# Shaping a minibinder for a Shewanella DUF192 protein

The starting design is a 79-residue helical minibinder, and it has no well-defined way of sitting on its target, a DUF192 domain-containing protein from Shewanella. Every structure and outcome here is a computer prediction, and none has been measured in the lab.

Target sequence: MNLISIKSDKGSSIDNVFYANKTLSRLKGLLGQSSLTMQQGLLIAPCNSVHTLGMKFDIDVIFLDKNNKVVKIKTSVKPARMTSCFSSKKVLELASGSAEYNNISIGDLLSW

Starting binder: NKEREELQEMIYETFKGYVSLLAKTIDSPEKFAKAIGNAYEEMLEIIEENNLDEKIQKRMVEARKEAIEEFKERVRKAQ

Here is the predicted structure of the unmutated complex.
Amino acid sequence: MNLISIKSDKGSSIDNVFYANKTLSRLKGLLGQSSLTMQQGLLIAPCNSVHTLGMKFDIDVIFLDKNNKVVKIKTSVKPARMTSCFSSKKVLELASGSAEYNNISIGDLLSW
Amino acid sequence: NKEREELQEMIYETFKGYVSLLAKTIDSPEKFAKAIGNAYEEMLEIIEENNLDEKIQKRMVEARKEAIEEFKERVRKAQ
Repeated sequence: MNLISIKSDKGSSIDNVFYANKTLSRLKGLLGQSSLTMQQGLLIAPCNSVHTLGMKFDIDVIFLDKNNKVVKIKTSVKPARMTSCFSSKKVLELASGSAEYNNISIGDLLSW
Repeated sequence: NKEREELQEMIYETFKGYVSLLAKTIDSPEKFAKAIGNAYEEMLEIIEENNLDEKIQKRMVEARKEAIEEFKERVRKAQ
């Protein structure tokens, strides 16, 4: 289990993000969870598409390029949906509202 | 190029898996009809936003059609 803290170049921080870079953890994703706190998330790499089938709550989906720059944001994605971004190499899933709360915008650079 | 093909394949495989799971896991025809209709709209958005090659578009269309047939067969066998 790989917990990381993701920081934006605007100074915000999301401190309890799971990093899913192994096949099994990438497939499992957030399945079985009842919610996420505003400090929790899931970073999936490599990845350019996600679906929310089997989830019980909405999420914010942030697409990152190879340099960890935000290239697309989909807020409040409902269960049983799919979204993708061709140029994305990583996907960050957060609690619904977290992108706005942490002032995350397209073009921001994330680090961890 | 090779990287473009790999990225498009990733999108296709995620979409194919998604619609297949809809067909395998939803029991209600009404709920399935809504979900697979939403998947059509999402497919069009994905194609447009990512400028997918025509060959990939056709494969996505076929994956959705296969999911619909898979659902119909599962319901038929359950009767």

Each mutant is made from the running best and compared with it. All changes are to the binder.

## 1. Y18->R

Q: Binder Y18, in helix 1, has no reliable contacts in this unsettled complex. What does a positively charged arginine do there?

A: It is predicted to weaken binding. The binder still has no clear placement, so contacts cannot explain the result.

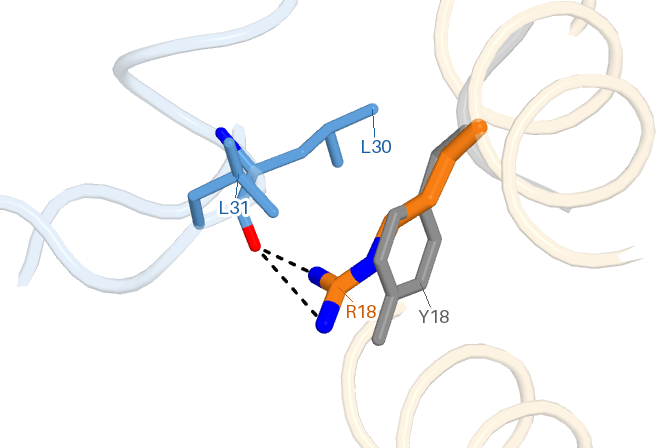
Y18->R near target L30 and L31, with the old binder overlaid on the new pose, the old side chain gray, the new one orange and target residues blue. Each close-up shows one of several predicted models, with close polar atoms joined by dashes; the description keeps to bonds found in a majority of the models.

## 2. N50->V

Q: N50, in helix 2, also lacks a dependable partner. How does nonpolar valine compare?

A: The mutant comes out behind in the prediction. Valine gives up the amide's ability to hydrogen-bond, but with the pose still uncertain, the cause is unclear.

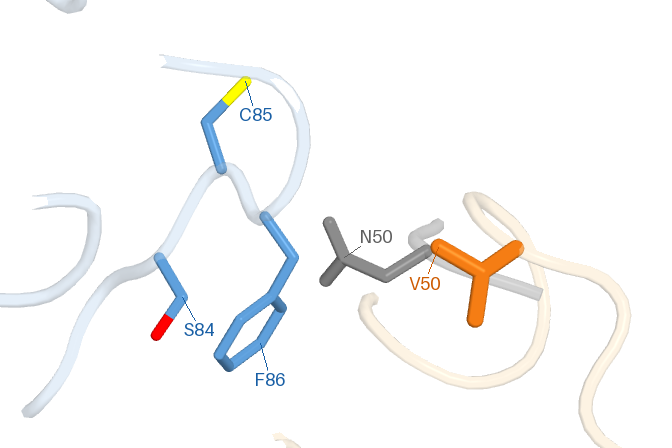
N50->V with target S84, C85 and F86.

## 3. L22->W

Q: L22 in helix 1 has no established contacts either. What about a bulky tryptophan?

A: This is predicted to be harmful. Again no trustworthy pose emerges to show why, and the starting design remains the running best.

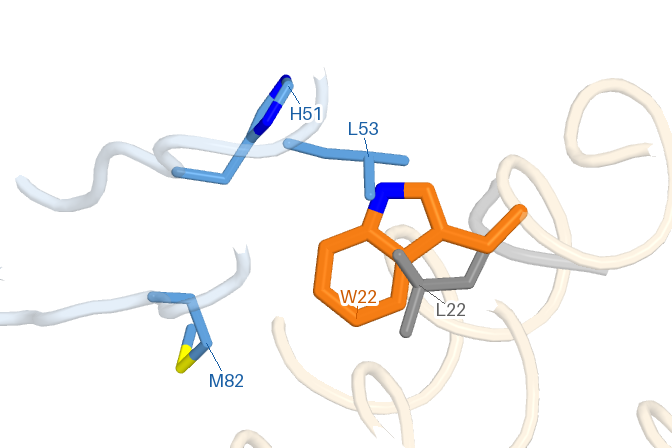
L22->W near target H51, L53 and M82, with the old binder overlaid on the new pose.

## 4. L7->G

Q: L7 sits early in helix 1, with no defined partner. What happens if its side chain is removed?

A: The change is predicted to boost binding greatly, and this mutant becomes the running best. The binder now takes a definite position, with the G7 backbone hydrogen-bonded to target N48. Glycine usually destabilizes a helix, but here it probably makes room for a close approach that leucine obstructs.

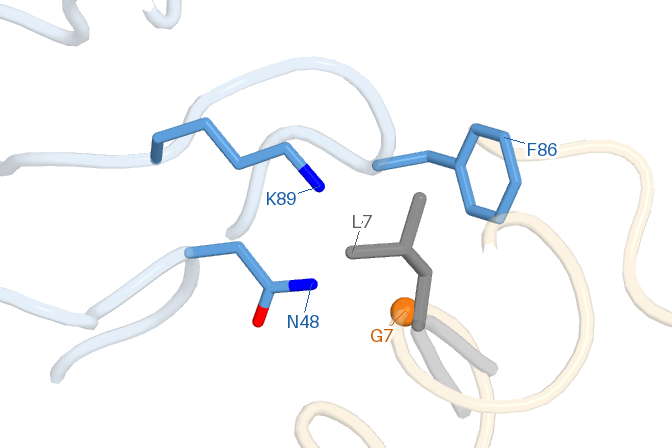
L7->G with target N48, F86 and K89.

## 5. E3->D + Y18->D + L21->M

Q: In helix 1, E3 forms a salt bridge with target K89, and L21 rests on target L53. Y18 lies against target H51, L53, A80, R81 and M82 and hydrogen-bonds to the A80 backbone. What if all three change?

A: The result is expected to be a much weaker binder. D3 only grazes target F86 and K89, D18 keeps just H51, with a hydrogen bond, and M21 still meets L53. Binder Q8 leaves F86, while binder E45 and E49 gain salt bridges to target R81 and K74, respectively. Losing the ring's broad coverage is a plausible cause, though no single change can be blamed.

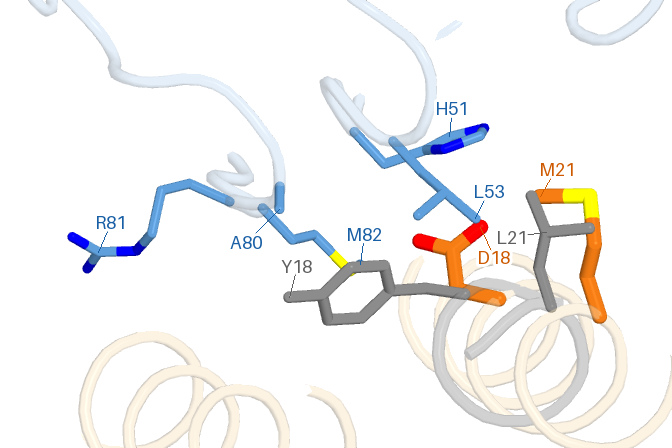
Y18->D and L21->M with target H51, L53, A80, R81 and M82.

## 6. G17->E

Q: G17, in helix 1, makes no lasting contact with the target. What does glutamate do here?

A: It is predicted to strengthen binding and joins the running best. E17 leans on target H51, and binder I11 gains contact with target N48, although Y18 slips off L53. The side chain probably fills unused space, and glutamate also suits a helix better than glycine.

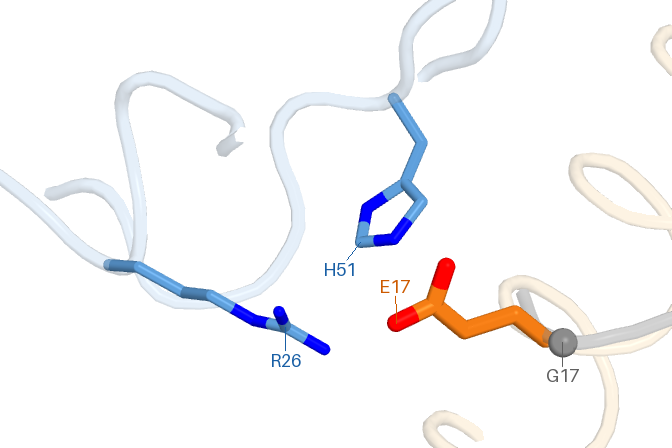
G17->E with target R26 and H51.

## 7. E49->I

Q: E49 in helix 2 now forms a salt bridge with target K72. How does isoleucine fare in its place?

A: The prediction puts it behind. I49 hardly reaches K72, and binder E17 loses H51. A hydrocarbon cannot pair with lysine's positive charge, which likely accounts for the setback.

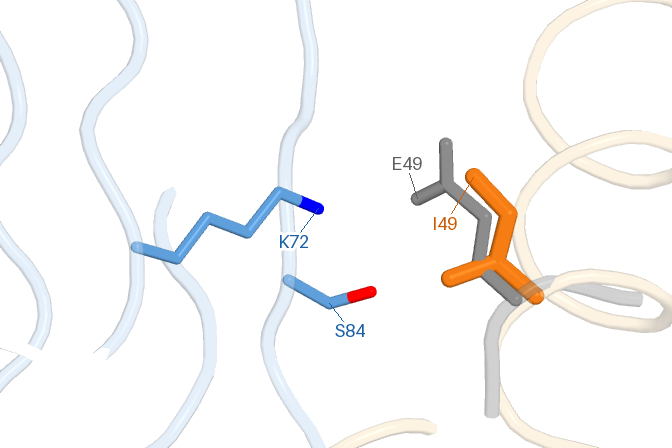
E49->I with target K72 and S84.

## 8. F15->T

Q: F15, in helix 1, presses against target M82. What follows from a smaller threonine?

A: The change is predicted to be harmless, with no clear gain, so F15 stays. T15 only brushes M82. Binder T14 loses its hydrogen bond to target S49 and its contact with M82, and E17 leaves H51, while Y18 regains L53. The contacts do not readily explain the even result, but this ring appears dispensable.

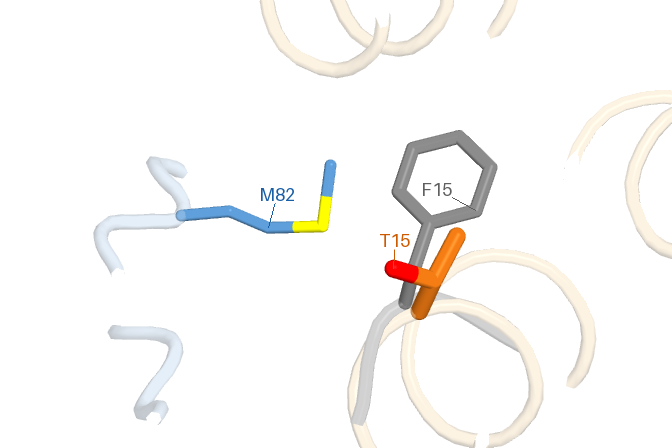
F15->T with target M82.

## 9. Y18->N

Q: Y18 covers target H51, A80, R81 and M82, and hydrogen-bonds to the A80 backbone. What about asparagine?

A: Asparagine is predicted to diminish binding. N18 touches only H51, though binder E17 gains a hydrogen bond to that histidine. The short amide seems unable to span the patch.

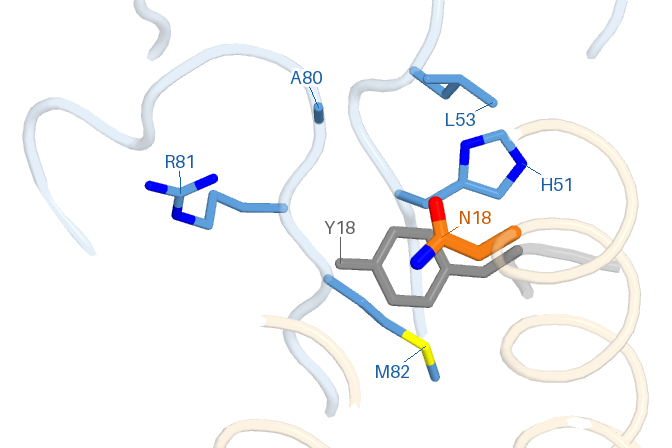
Y18->N with target H51, L53, A80, R81 and M82.

## 10. Y18->F

Q: Y18 has the same contacts, including the hydrogen bond from its hydroxyl to target A80. What does deleting that hydroxyl do?

A: This mutant comes out ahead in the prediction and becomes the running best. F18 gives up the hydrogen bond but keeps H51, A80, R81 and M82 and adds L53. Binder T14 gains a hydrogen bond to target K22, and E17 shifts from H51 to target R26. Without a polar tip to accommodate, the ring may settle more snugly.

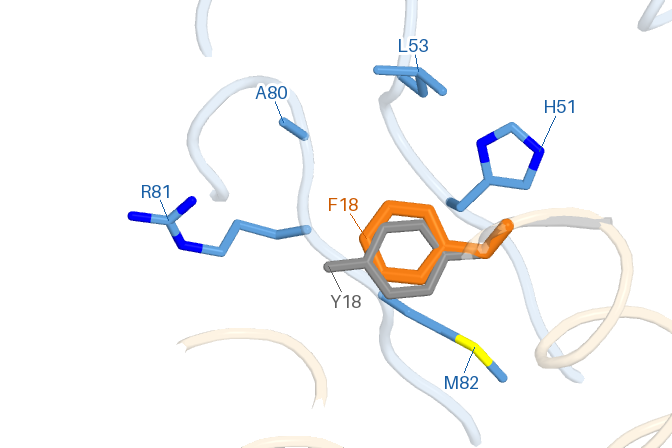
Y18->F with target H51, L53, A80, R81 and M82.

## 11. E45->D

Q: E45, in helix 2, just skims target K74. Does the length of this acidic side chain matter?

A: Shortening it leaves predicted binding about the same, and E45 is retained. D45 has no persistent target contact, so there was probably little to lose.

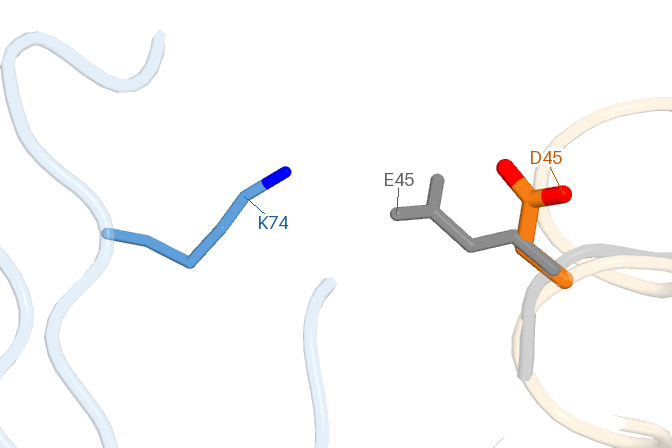
E45->D with target K74.

## 12. F18->I

Q: F18 spans target H51, L53, A80, R81 and M82. How does isoleucine, also hydrophobic, compare?

A: It is predicted to be very harmful. I18 retains only H51 and L53. Binder I11, T14 and E17 also lose their links to target N48, K22 and R26, respectively. Hydrophobicity alone seems insufficient, since a short, branched side chain lacks the reach and flat face of a ring.

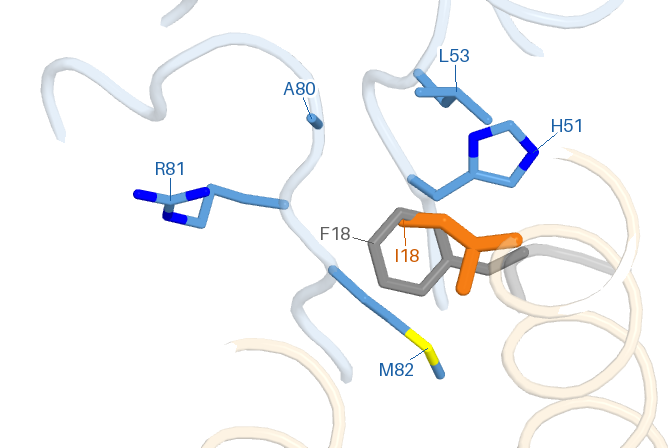
F18->I with target H51, L53, A80, R81 and M82.

## 13. L22->M + N38->D + E42->Y

Q: L22 rests on target L53. In helix 2, N38 and E42 both lie against target R81, and E42 also forms a salt bridge with it and a hydrogen bond to the M82 backbone. What is the combined effect?

A: The trio is predicted to be helpful, and all three enter the running best. M22 stays on L53, D38 has no regular partner, and Y42 lies against R81 and hydrogen-bonds to it. Binder E17 returns to H51, adding a hydrogen bond. Tyrosine can complement arginine's flat, charged end, which may offset the lost salt bridge, but the credit cannot be divided among the changes.

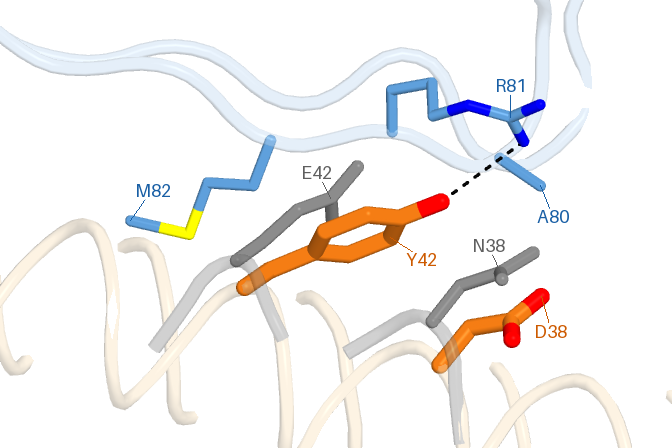
E42->Y and N38->D with target A80, R81 and M82.

## 14. F18->S

Q: F18 still bridges target H51, L53, A80, R81 and M82. What happens with a small, polar serine?

A: Expect a weaker binder, according to the prediction. S18 meets only H51. Around target R81, binder Y42 loses its hydrogen bond, D38 gains a salt bridge, and K34 brings a like charge close. The rearrangement apparently cannot make up for the missing ring.

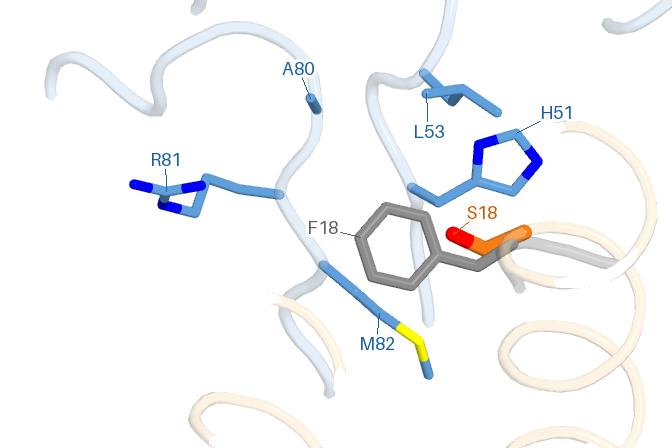
F18->S with target H51, L53, A80, R81 and M82.

## 15. I11->V

Q: I11, in helix 1, nestles against target N48, S84 and F86. What difference does one carbon fewer make?

A: Valine is predicted to weaken binding. It makes only glancing contact with target N48, S49, M82 and S84, and binder T14 loses its hydrogen bonds to K22 and S49. Isoleucine's extra reach probably helps seat this stretch of helix.

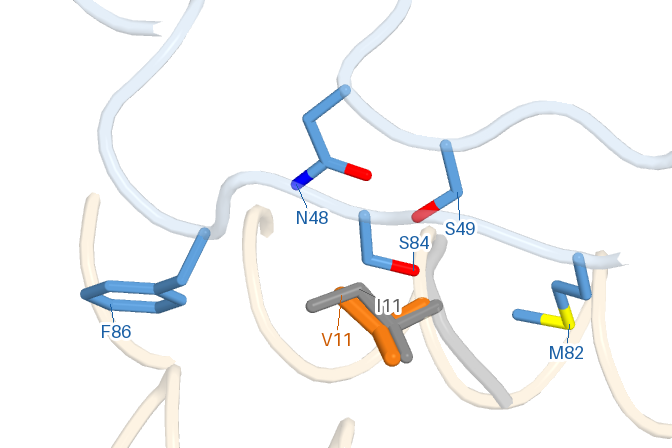
I11->V with target N48, S49, M82, S84 and F86.

## 16. E49->M

Q: E49 remains paired with target K72. How does long, flexible methionine do instead?

A: It comes out behind in the prediction. M49 scarcely touches K72, and binder T14 loses its hydrogen bond to target K22. As with isoleucine, the missing negative charge is the likely reason.

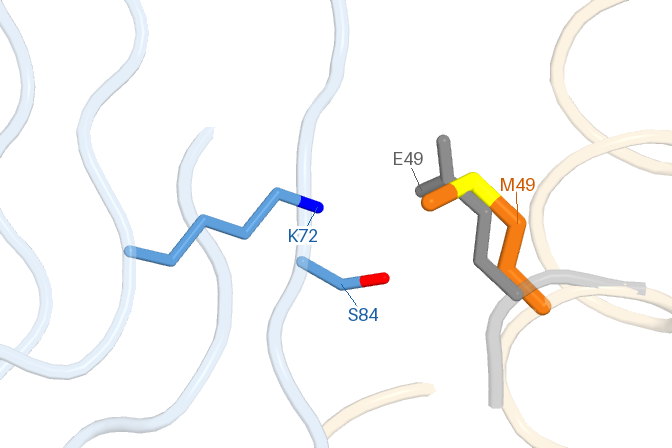
E49->M with target K72 and S84.

## The best design

Mutant 13 is the best overall, carrying L7->G + G17->E + Y18->F + L22->M + N38->D + E42->Y. It is predicted to bind far more strongly than the starting design, and its modelled interface is well defined.

Final binder: NKEREEGQEMIYETFKEFVSLMAKTIDSPEKFAKAIGDAYEYMLEIIEENNLDEKIQKRMVEARKEAIEEFKERVRKAQ

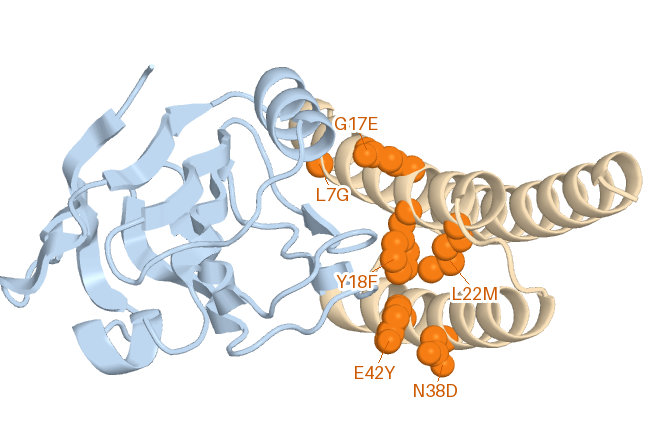
The whole final complex, with the target pale blue, the binder pale orange and the side chains that differ from the start as orange spheres.

## What this target wants

The predictions favor a binder whose first helix lies close along the target, from F86 and N48 across to H51 and L53. Glycine at binder position 7 lets the backbone meet N48, and isoleucine at 11 fills the space beside it. T14, never varied, hydrogen-bonds to target K22 and S49. Glutamate at 17 hydrogen-bonds to H51 and forms a salt bridge with R26.

Position 18 calls for an aromatic ring, preferably phenylalanine, to cover target H51, L53, A80, R81 and M82. Binder L21 and M22 add hydrophobic contact with L53.

Helix 2 supplies more polar contacts. The predictions favor an acid at 49 opposite target K72, while N50 hydrogen-bonds to S84 and the F86 backbone. Y42 meets R81, though its own contribution is untested. Positions 15 and 45 tolerate the changes tried.

The predictions argue against leucine at 7, a shorter side chain at 11, non-aromatic residues at 18 and nonpolar replacements at 49.